# Fitting a helical minibinder to yeast HCH1

The starting design was a 77-residue minibinder that rested its second and third helices, and the loop between them, against strands and loops of the Hsp90 co-chaperone HCH1 from Saccharomyces cerevisiae.

Target sequence: MVVLNPNNWHWVDKNTLPWSKDYLNGKLTSLSTVSSDGKSKIELTQVSSITGDSNVSQRKGKPICYFDLQLSMNVKVTNLDTNKDDEDDDGILADGKLEIPEFMHDESDIPILSQGFDAFDGLVRSEFVPKVVETLLKYQDDLIKEHSKDIQV

Starting binder sequence: SLHLYRRRVFRALREFVAGVGNPRVRRTLEHAERLASQDPDDLVPYMHMFARLVAKRLSRRDYERLVEIINELIESQ

The two are predicted to dock like this:
Amino acid sequence: MVVLNPNNWHWVDKNTLPWSKDYLNGKLTSLSTVSSDGKSKIELTQVSSITGDSNVSQRKGKPICYFDLQLSMNVKVTNLDTNKDDEDDDGILADGKLEIPEFMHDESDIPILSQGFDAFDGLVRSEFVPKVVETLLKYQDDLIKEHSKDIQV
Amino acid sequence: SLHLYRRRVFRALREFVAGVGNPRVRRTLEHAERLASQDPDDLVPYMHMFARLVAKRLSRRDYERLVEIINELIESQ
Repeated sequence: MVVLNPNNWHWVDKNTLPWSKDYLNGKLTSLSTVSSDGKSKIELTQVSSITGDSNVSQRKGKPICYFDLQLSMNVKVTNLDTNKDDEDDDGILADGKLEIPEFMHDESDIPILSQGFDAFDGLVRSEFVPKVVETLLKYQDDLIKEHSKDIQV
Repeated sequence: SLHLYRRRVFRALREFVAGVGNPRVRRTLEHAERLASQDPDDLVPYMHMFARLVAKRLSRRDYERLVEIINELIESQ
């Protein structure tokens, strides 16, 4: 006999991907910083893709999460010393992407690929990527807290 | 003993996963095995959890084979 659908199995989980997309989009698109030399602004302007899986379940009153996510984000570097009044170019120094091929539960190493920043790649990686990582590392605990609020001990 | 049964279960599931050749399926099994190691009383929920989490990453044929493996393991307990 083949068990094709585990709905009556001992394991019930909640699909948290919709919540996770909203959570991550909100947190990540709020990220901006001014470079240490004060001359540039680095902003995460769009989360262009979030794919994968995110679930929360409980076993014997203990919350358990699973997630395996891929993210793609647009990041812009702009010149804060823009002096021209009628310049159509709003001082964009770079407009590139950060790609996260693997963001998984219970891992602190989050590989981040950068592309399209040219001369500003070093700035983005040294002064902005750490802020992206810090934000992502908070997701697991927030996911569990949000989706296990009714746990009784 | 349950220790010997657990070893048999995860050996069988690792062989299945090796045959599929999908790194995300492999990592999902590692997750299930880790959680099962923290639960001394029961293994069946973690076999079911594994199948549920990988279902959409498997062909229909591979999923049916996985379910057959799990059912056989449960029956041999």

All structures and effects on binding described here came from computation rather than experiment.

On binder helix 2, R24 and R27 formed salt bridges with target D68 and E102, respectively, while H31 lay against target H105. The binder's acidic loop residues, D39, D41 and D42, faced target R59 and K60. Helix 3 ran past target W9, W11 and Y66 and presented R52, K56 and R57 to the target's aspartates D13, D53 and D68.

Each trial made one change to the current lead, meaning the best design up to that point, and was judged against it. A numbered position always refers to the binder.

## Helix 3 along the aromatic and acidic surface

Trial 1 changed H to L at position 48, and predicted binding was essentially unchanged. The histidine had rested against target W9. Leucine kept that contact and also reached target V2 and V3, suggesting that a hydrophobic side chain could stand in for the ring. The wider contact brought no clear benefit, so the starting design remained the current lead.

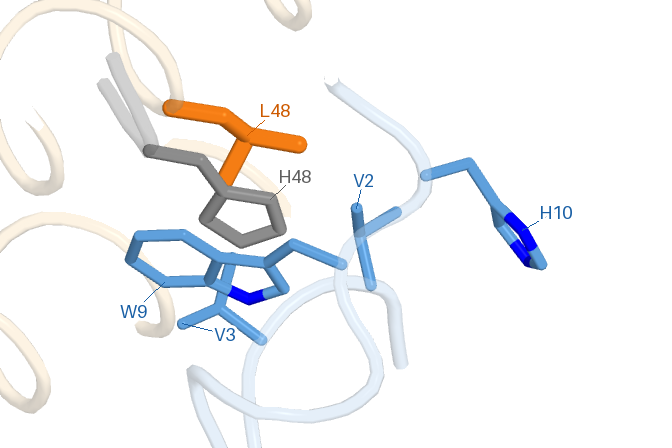
H to L at position 48, with the old side chain in gray, the new one in orange, and target V2, V3, W9 and H10 in blue. The close-ups each come from a single predicted structure, whose polar contacts are dashed; the text goes by what most predictions agree on, which may be fewer bonds.

Trial 2, L to N at position 53, was predicted to be advantageous. Leucine had simply packed against target Y66. Asparagine preserved the packing, hydrogen bonded to target N55, and made a hydrogen bond through its own backbone to Y66. Nearby, binder K56 settled against target D53, while binder R57 lost its salt bridge to that residue. The site appeared to suit a polar group of roughly leucine's size, and N53 was carried forward.

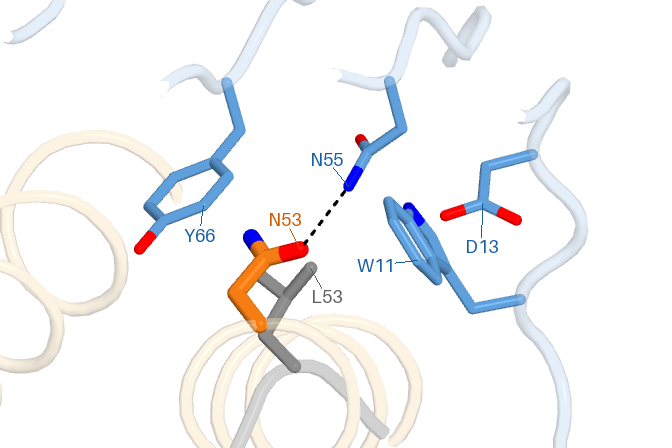
L to N at position 53, shown with target W11, D13, N55 and Y66.

In trial 3, K to H at position 56 scored slightly below the current lead. Lysine's salt bridge with target D53 became a hydrogen bond, and the side chain still lay against that aspartate. A rigid ring may have been a slightly awkward fit there, although the contacts did not establish the cause.

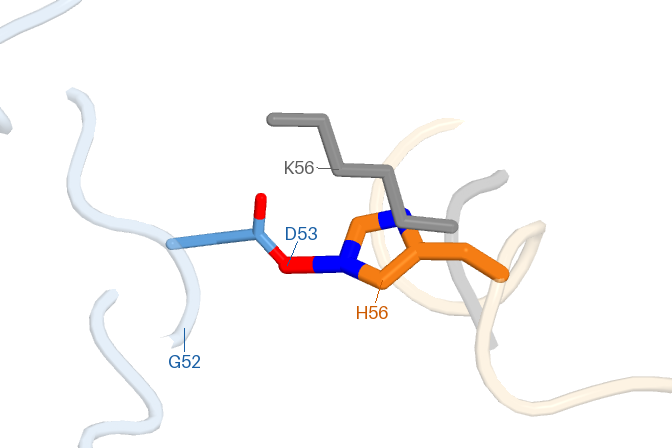
K to H at position 56, beside target G52 and D53.

## The acidic loop and the helix that follows it

Trial 4 changed D to H at position 39, and predicted binding was far weaker. The aspartate had formed salt bridges with target R59 and K60, an attraction that a mostly neutral histidine would not reproduce. The altered binder could not be placed reliably on the target, so its new contacts were unknown.

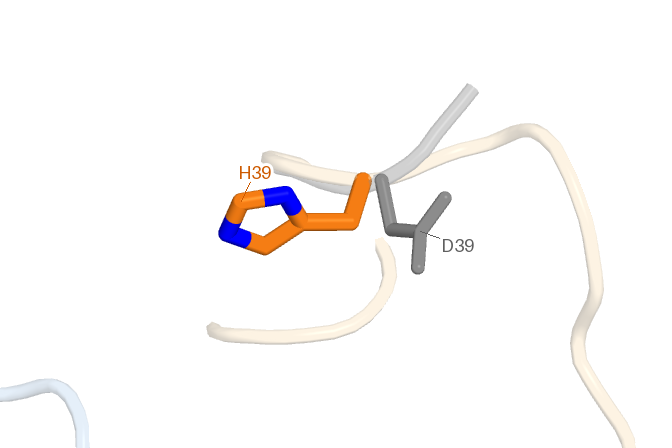
D to H at position 39, with the old binder superimposed on the new placement.

With A to K at position 55, trial 5 ranked slightly worse. Neither residue made a lasting contact with the target. Elsewhere, binder P45 traded its contact with target R59 for one with W9, and helix 2 gained some contact, but nothing clearly explained the small decline.

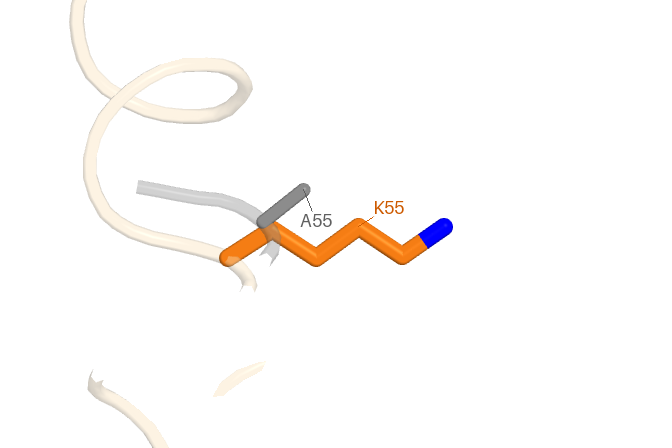
A to K at position 55 of the binder, in close-up.

Trial 6 changed N to R at position 53 and was predicted to be damaging. Arginine stayed against target Y66 and reached target D13 to form a salt bridge, but it gave up the hydrogen bonds to target N55 and Y66. Since asparagine had also outranked leucine, the likely preference was for a compact hydrogen-bonding residue. A new charge pair did not make up for losing that fit.

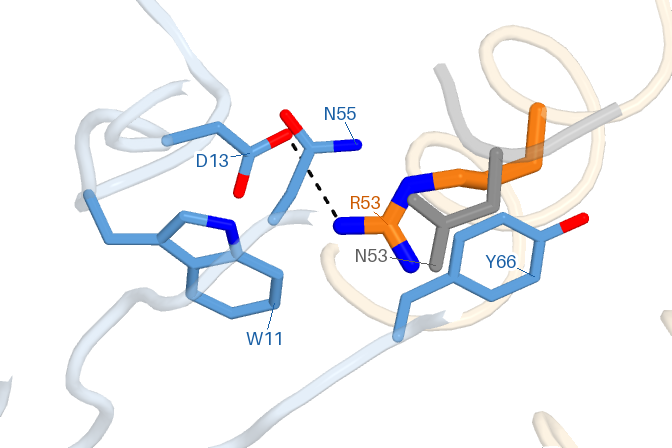
N to R at position 53, among target W11, D13, N55 and Y66.

D to G at position 39, in trial 7, scored far below the current lead. Glycine removed the carboxylate that had paired with target R59 and K60, and the binder's placement again became uncertain. Glycine could also have loosened the loop. However, a bulky replacement and a tiny one had now fared similarly, which pointed to loss of the aspartate, and probably its charge, as the shared cause.

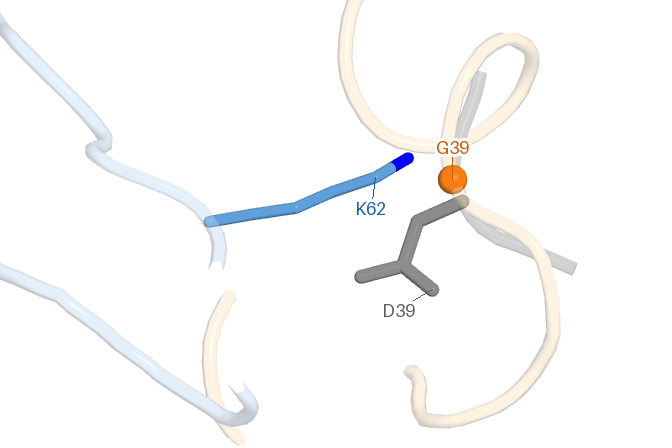
D to G at position 39, with target K62 drawn and the old binder overlaid on the new placement.

## Helix 3 from the tryptophans to the aspartates

Trial 8 changed P to L at position 45 and was predicted to be tolerated, ranking about level with the current lead. Proline had touched target R59, whereas leucine touched both R59 and W11. The binder shifted, so that its D42 replaced its D41 as a salt-bridge partner for target K60, and its H48 left target W9. Gains and losses may have balanced, and the proline was retained.

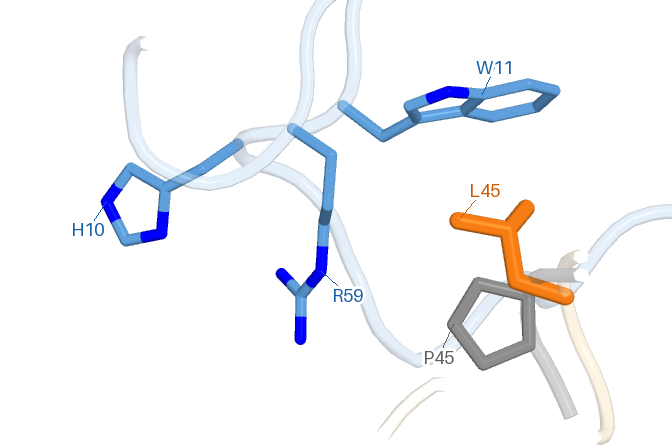
P to L at position 45, near target H10, W11 and R59.

In trial 9, R to H at position 52 left predicted binding about the same. Arginine had formed a salt bridge with target D13. Histidine hydrogen bonded to that residue and leaned on target W11, while binder R57 regained its salt bridge to target D53. The charge at position 52 thus seemed replaceable by other interactions, but the change offered no advantage and was not kept.

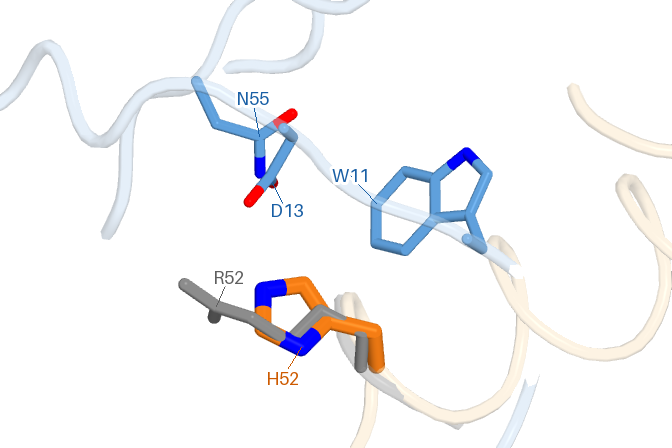
R to H at position 52, shown with target W11, D13 and N55.

Trial 10, R to Y at position 57, reduced predicted binding. Arginine had engaged both the carboxylate and the backbone of target D68. Tyrosine offered a hydrogen bond to D68 without the complementary charge, and the backbone of binder N53 lost its bond to target Y66. This acidic site probably favored a flexible, positive side chain over a neutral ring.

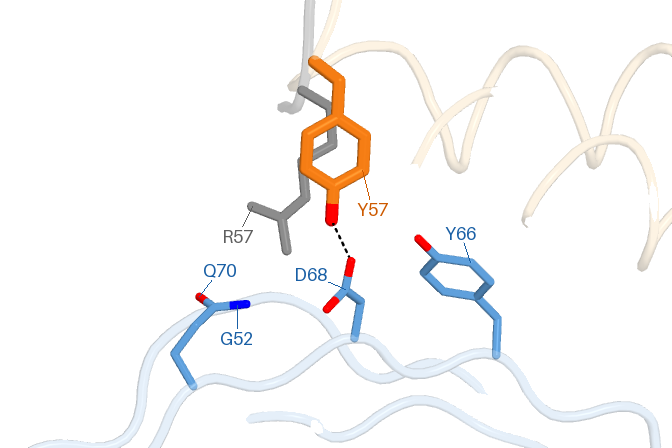
R to Y at position 57, with target G52, Y66, D68 and Q70.

Trial 11 changed H to R at position 48 and ranked worse. Arginine kept the contact with target W9 and added both packing against target N8 and a hydrogen bond to its backbone, while binder P45 lost contact with target R59. The richer local contacts did not explain the decline. Given that leucine had been tolerated, a long, charged side chain may have been the difficulty.

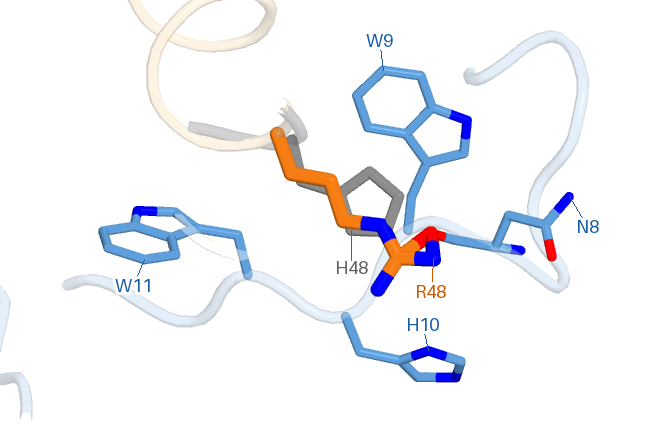
H to R at position 48, alongside target N8, W9, H10 and W11.

## The basic side chains and the binder's flank

In trial 12, R to H at position 24 made predicted binding slightly weaker. Arginine had formed a salt bridge with target D68 and a hydrogen bond to the backbone of target P101. The shorter histidine instead hydrogen bonded to target Y66 and D68 and touched target M104, which binder R27 no longer contacted. These substitute interactions may have offset much of the loss.

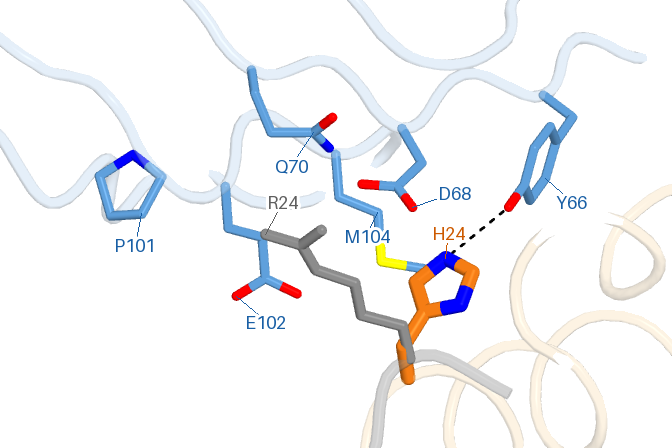
R to H at position 24, with target residues including Y66, D68, P101 and M104.

Trial 13, R to I at position 27, was predicted to be damaging. Both side chains lay against target M104, but only arginine could form the salt bridge with target E102. Because the hydrophobic contact survived, the missing charge pair was the most plausible reason.

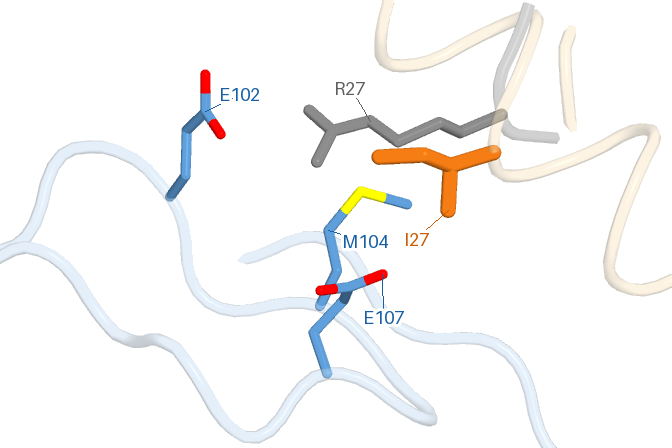
R to I at position 27, near target E102, M104 and E107.

Trial 14 changed K to S at position 56, and predicted binding was stronger. Serine replaced lysine's salt bridge and packing at target D53 with a hydrogen bond, and binder Y46 gained a hydrogen bond to target R59. Histidine had also bonded to D53 yet ranked slightly worse than lysine, so that bond alone was not the explanation. Serine's small size may have let it meet the aspartate without crowding or immobilizing a long side chain. The current lead now carried N53 and S56.

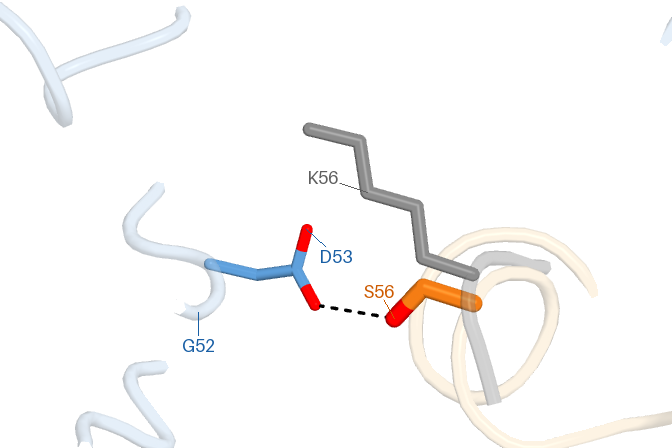
K to S at position 56, next to target G52 and D53.

N to D at position 71, in trial 15, scored slightly below the current lead. This helix 4 position had no persistent contact with the target in either form. Binder T28 lost its packing against target Y66 and binder R27 gained a salt bridge to target E107, but these indirect differences left the result unexplained.

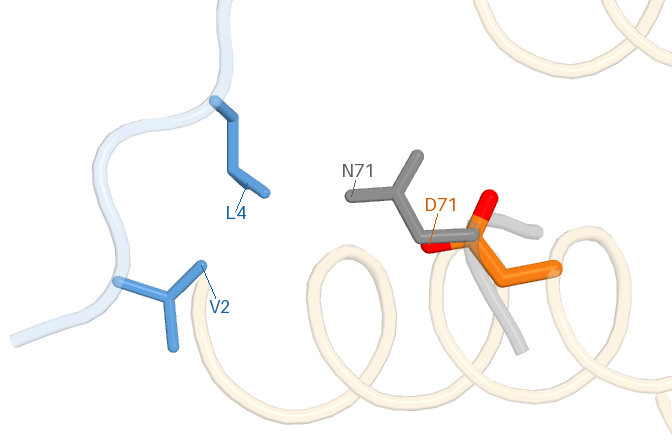
N to D at position 71, shown with target V2 and L4.

Trial 16 changed R to V at position 24, and predicted binding was slightly reduced. Valine only grazed target Y66, D68 and M104, giving up arginine's salt bridge to D68 and its contacts with target P101 and E102. Binder Y46 also came away from target R59. Taken with the histidine result, this suggested a modest preference for arginine's reach and charge.

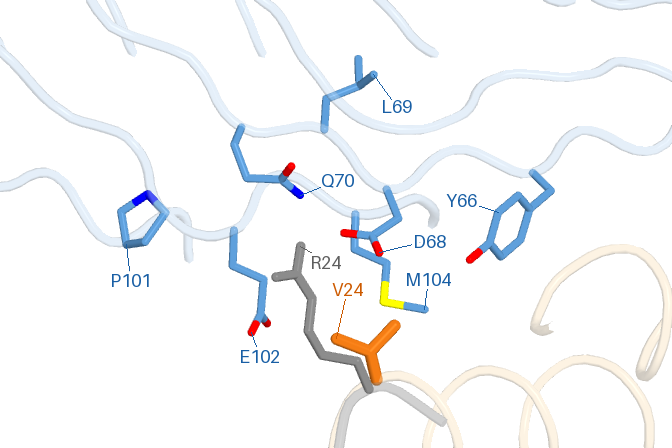
R to V at position 24, with target residues including Y66, D68, P101, E102 and M104.

## The helices on either side of the loop

In trial 17, P to E at position 45 ranked worse. In the current lead, proline lay against target W11 and R59, and glutamate kept only the W11 contact. Despite its negative charge, it formed no salt bridge with R59. The binder moved, breaking the salt bridges from its D39 to target R59 and from its D41 to target K60. Disturbing the loop probably cost more than the new helix 2 contacts returned.

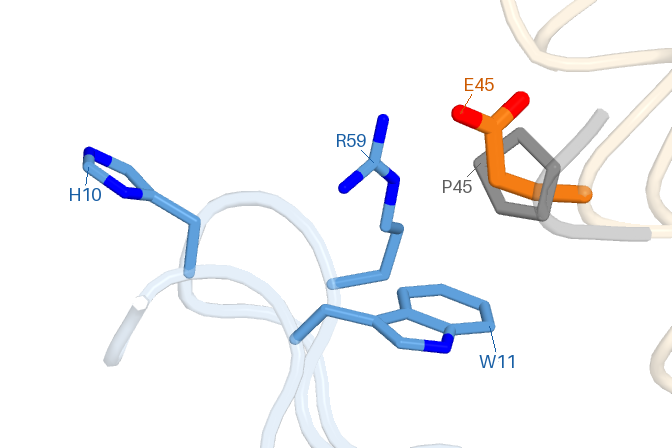
P to E at position 45, beside target H10, W11 and R59.

Trial 18, H to Y at position 31, improved predicted binding. Tyrosine preserved the packing against target H105 and added a hydrogen bond to the backbone of target C65, although binder Y46 lost its bond to target R59. Histidine had reached the C65 backbone in several earlier variants that did not rank better, so tyrosine's longer, hydroxyl-tipped ring may have made the bond with better geometry. Y31 joined N53 and S56 in the current lead.

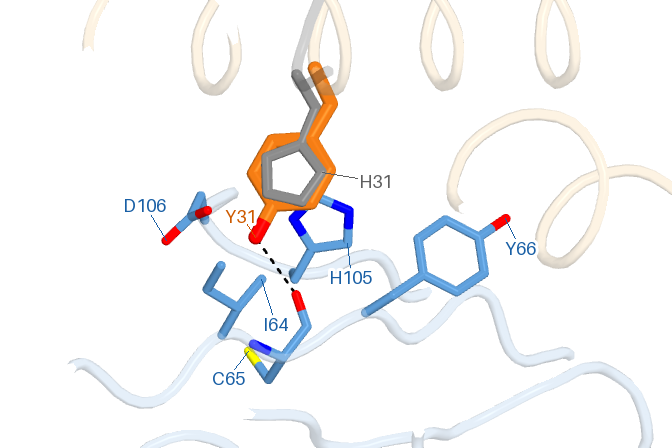
H to Y at position 31, among target I64, C65, Y66, H105 and D106.

Trial 19 changed P to Q at position 45, and predicted binding was weaker. Glutamine kept the contact with target W11 and hydrogen bonded to target N8, but it lost proline's contact with target R59. The binder shifted, and its D39 again lost the salt bridge to R59. Of the replacements tried here, only leucine had stayed against R59 and held its rank, suggesting that a nonpolar residue helped keep the neighboring loop engaged.

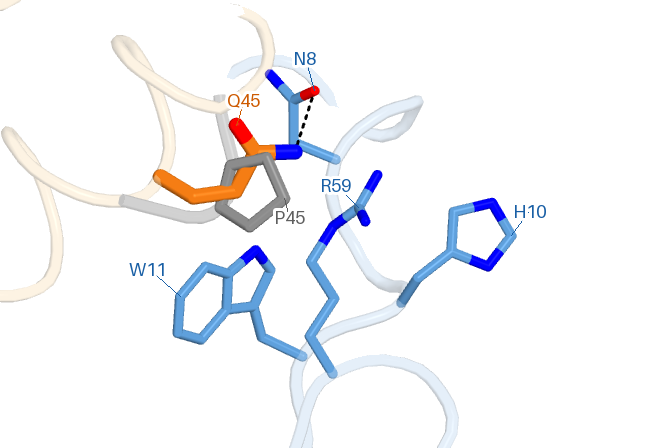
P to Q at position 45, with target N8, H10, W11 and R59.

## The interface as a whole

The best design was the one from trial 18, combining H to Y at position 31, L to N at position 53 and K to S at position 56. It ranked far better than the starting design, and its interface was predicted with moderate confidence.

Final binder sequence: SLHLYRRRVFRALREFVAGVGNPRVRRTLEYAERLASQDPDDLVPYMHMFARNVASRLSRRDYERLVEIINELIESQ

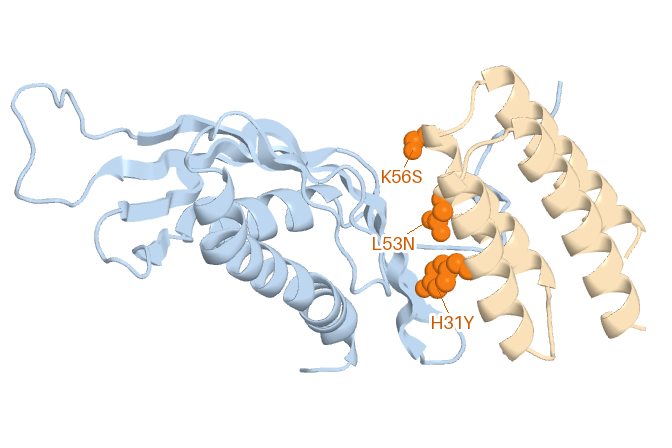
The whole final complex, with the target in pale blue, the binder in pale orange, and the side chains that differ from the start as orange spheres.

The predictions favored a binder that matched the target's charges at particular sites. Aspartate at position 39, facing target R59 and K60, was the most sensitive residue tested. Arginines were preferred at positions 27 and 57, opposite target E102 and D68, and more mildly at position 24.

Elsewhere, they favored hydrogen-bonding side chains of suitable length: tyrosine at position 31 for the target's C65 backbone, asparagine at position 53 for target N55 and Y66, and a small serine at position 56 for target D53. Near the target's tryptophans there was some freedom, with proline or leucine accepted at position 45, histidine or leucine at position 48, and arginine or histidine at position 52.

The predictions disfavored removing the acid at position 39, placing glutamate or glutamine at position 45, and introducing arginine at position 48 or 53, even when it made new contacts. Adding charge at positions 55 and 71, which had no steady partner on the target, was slightly unfavorable as well.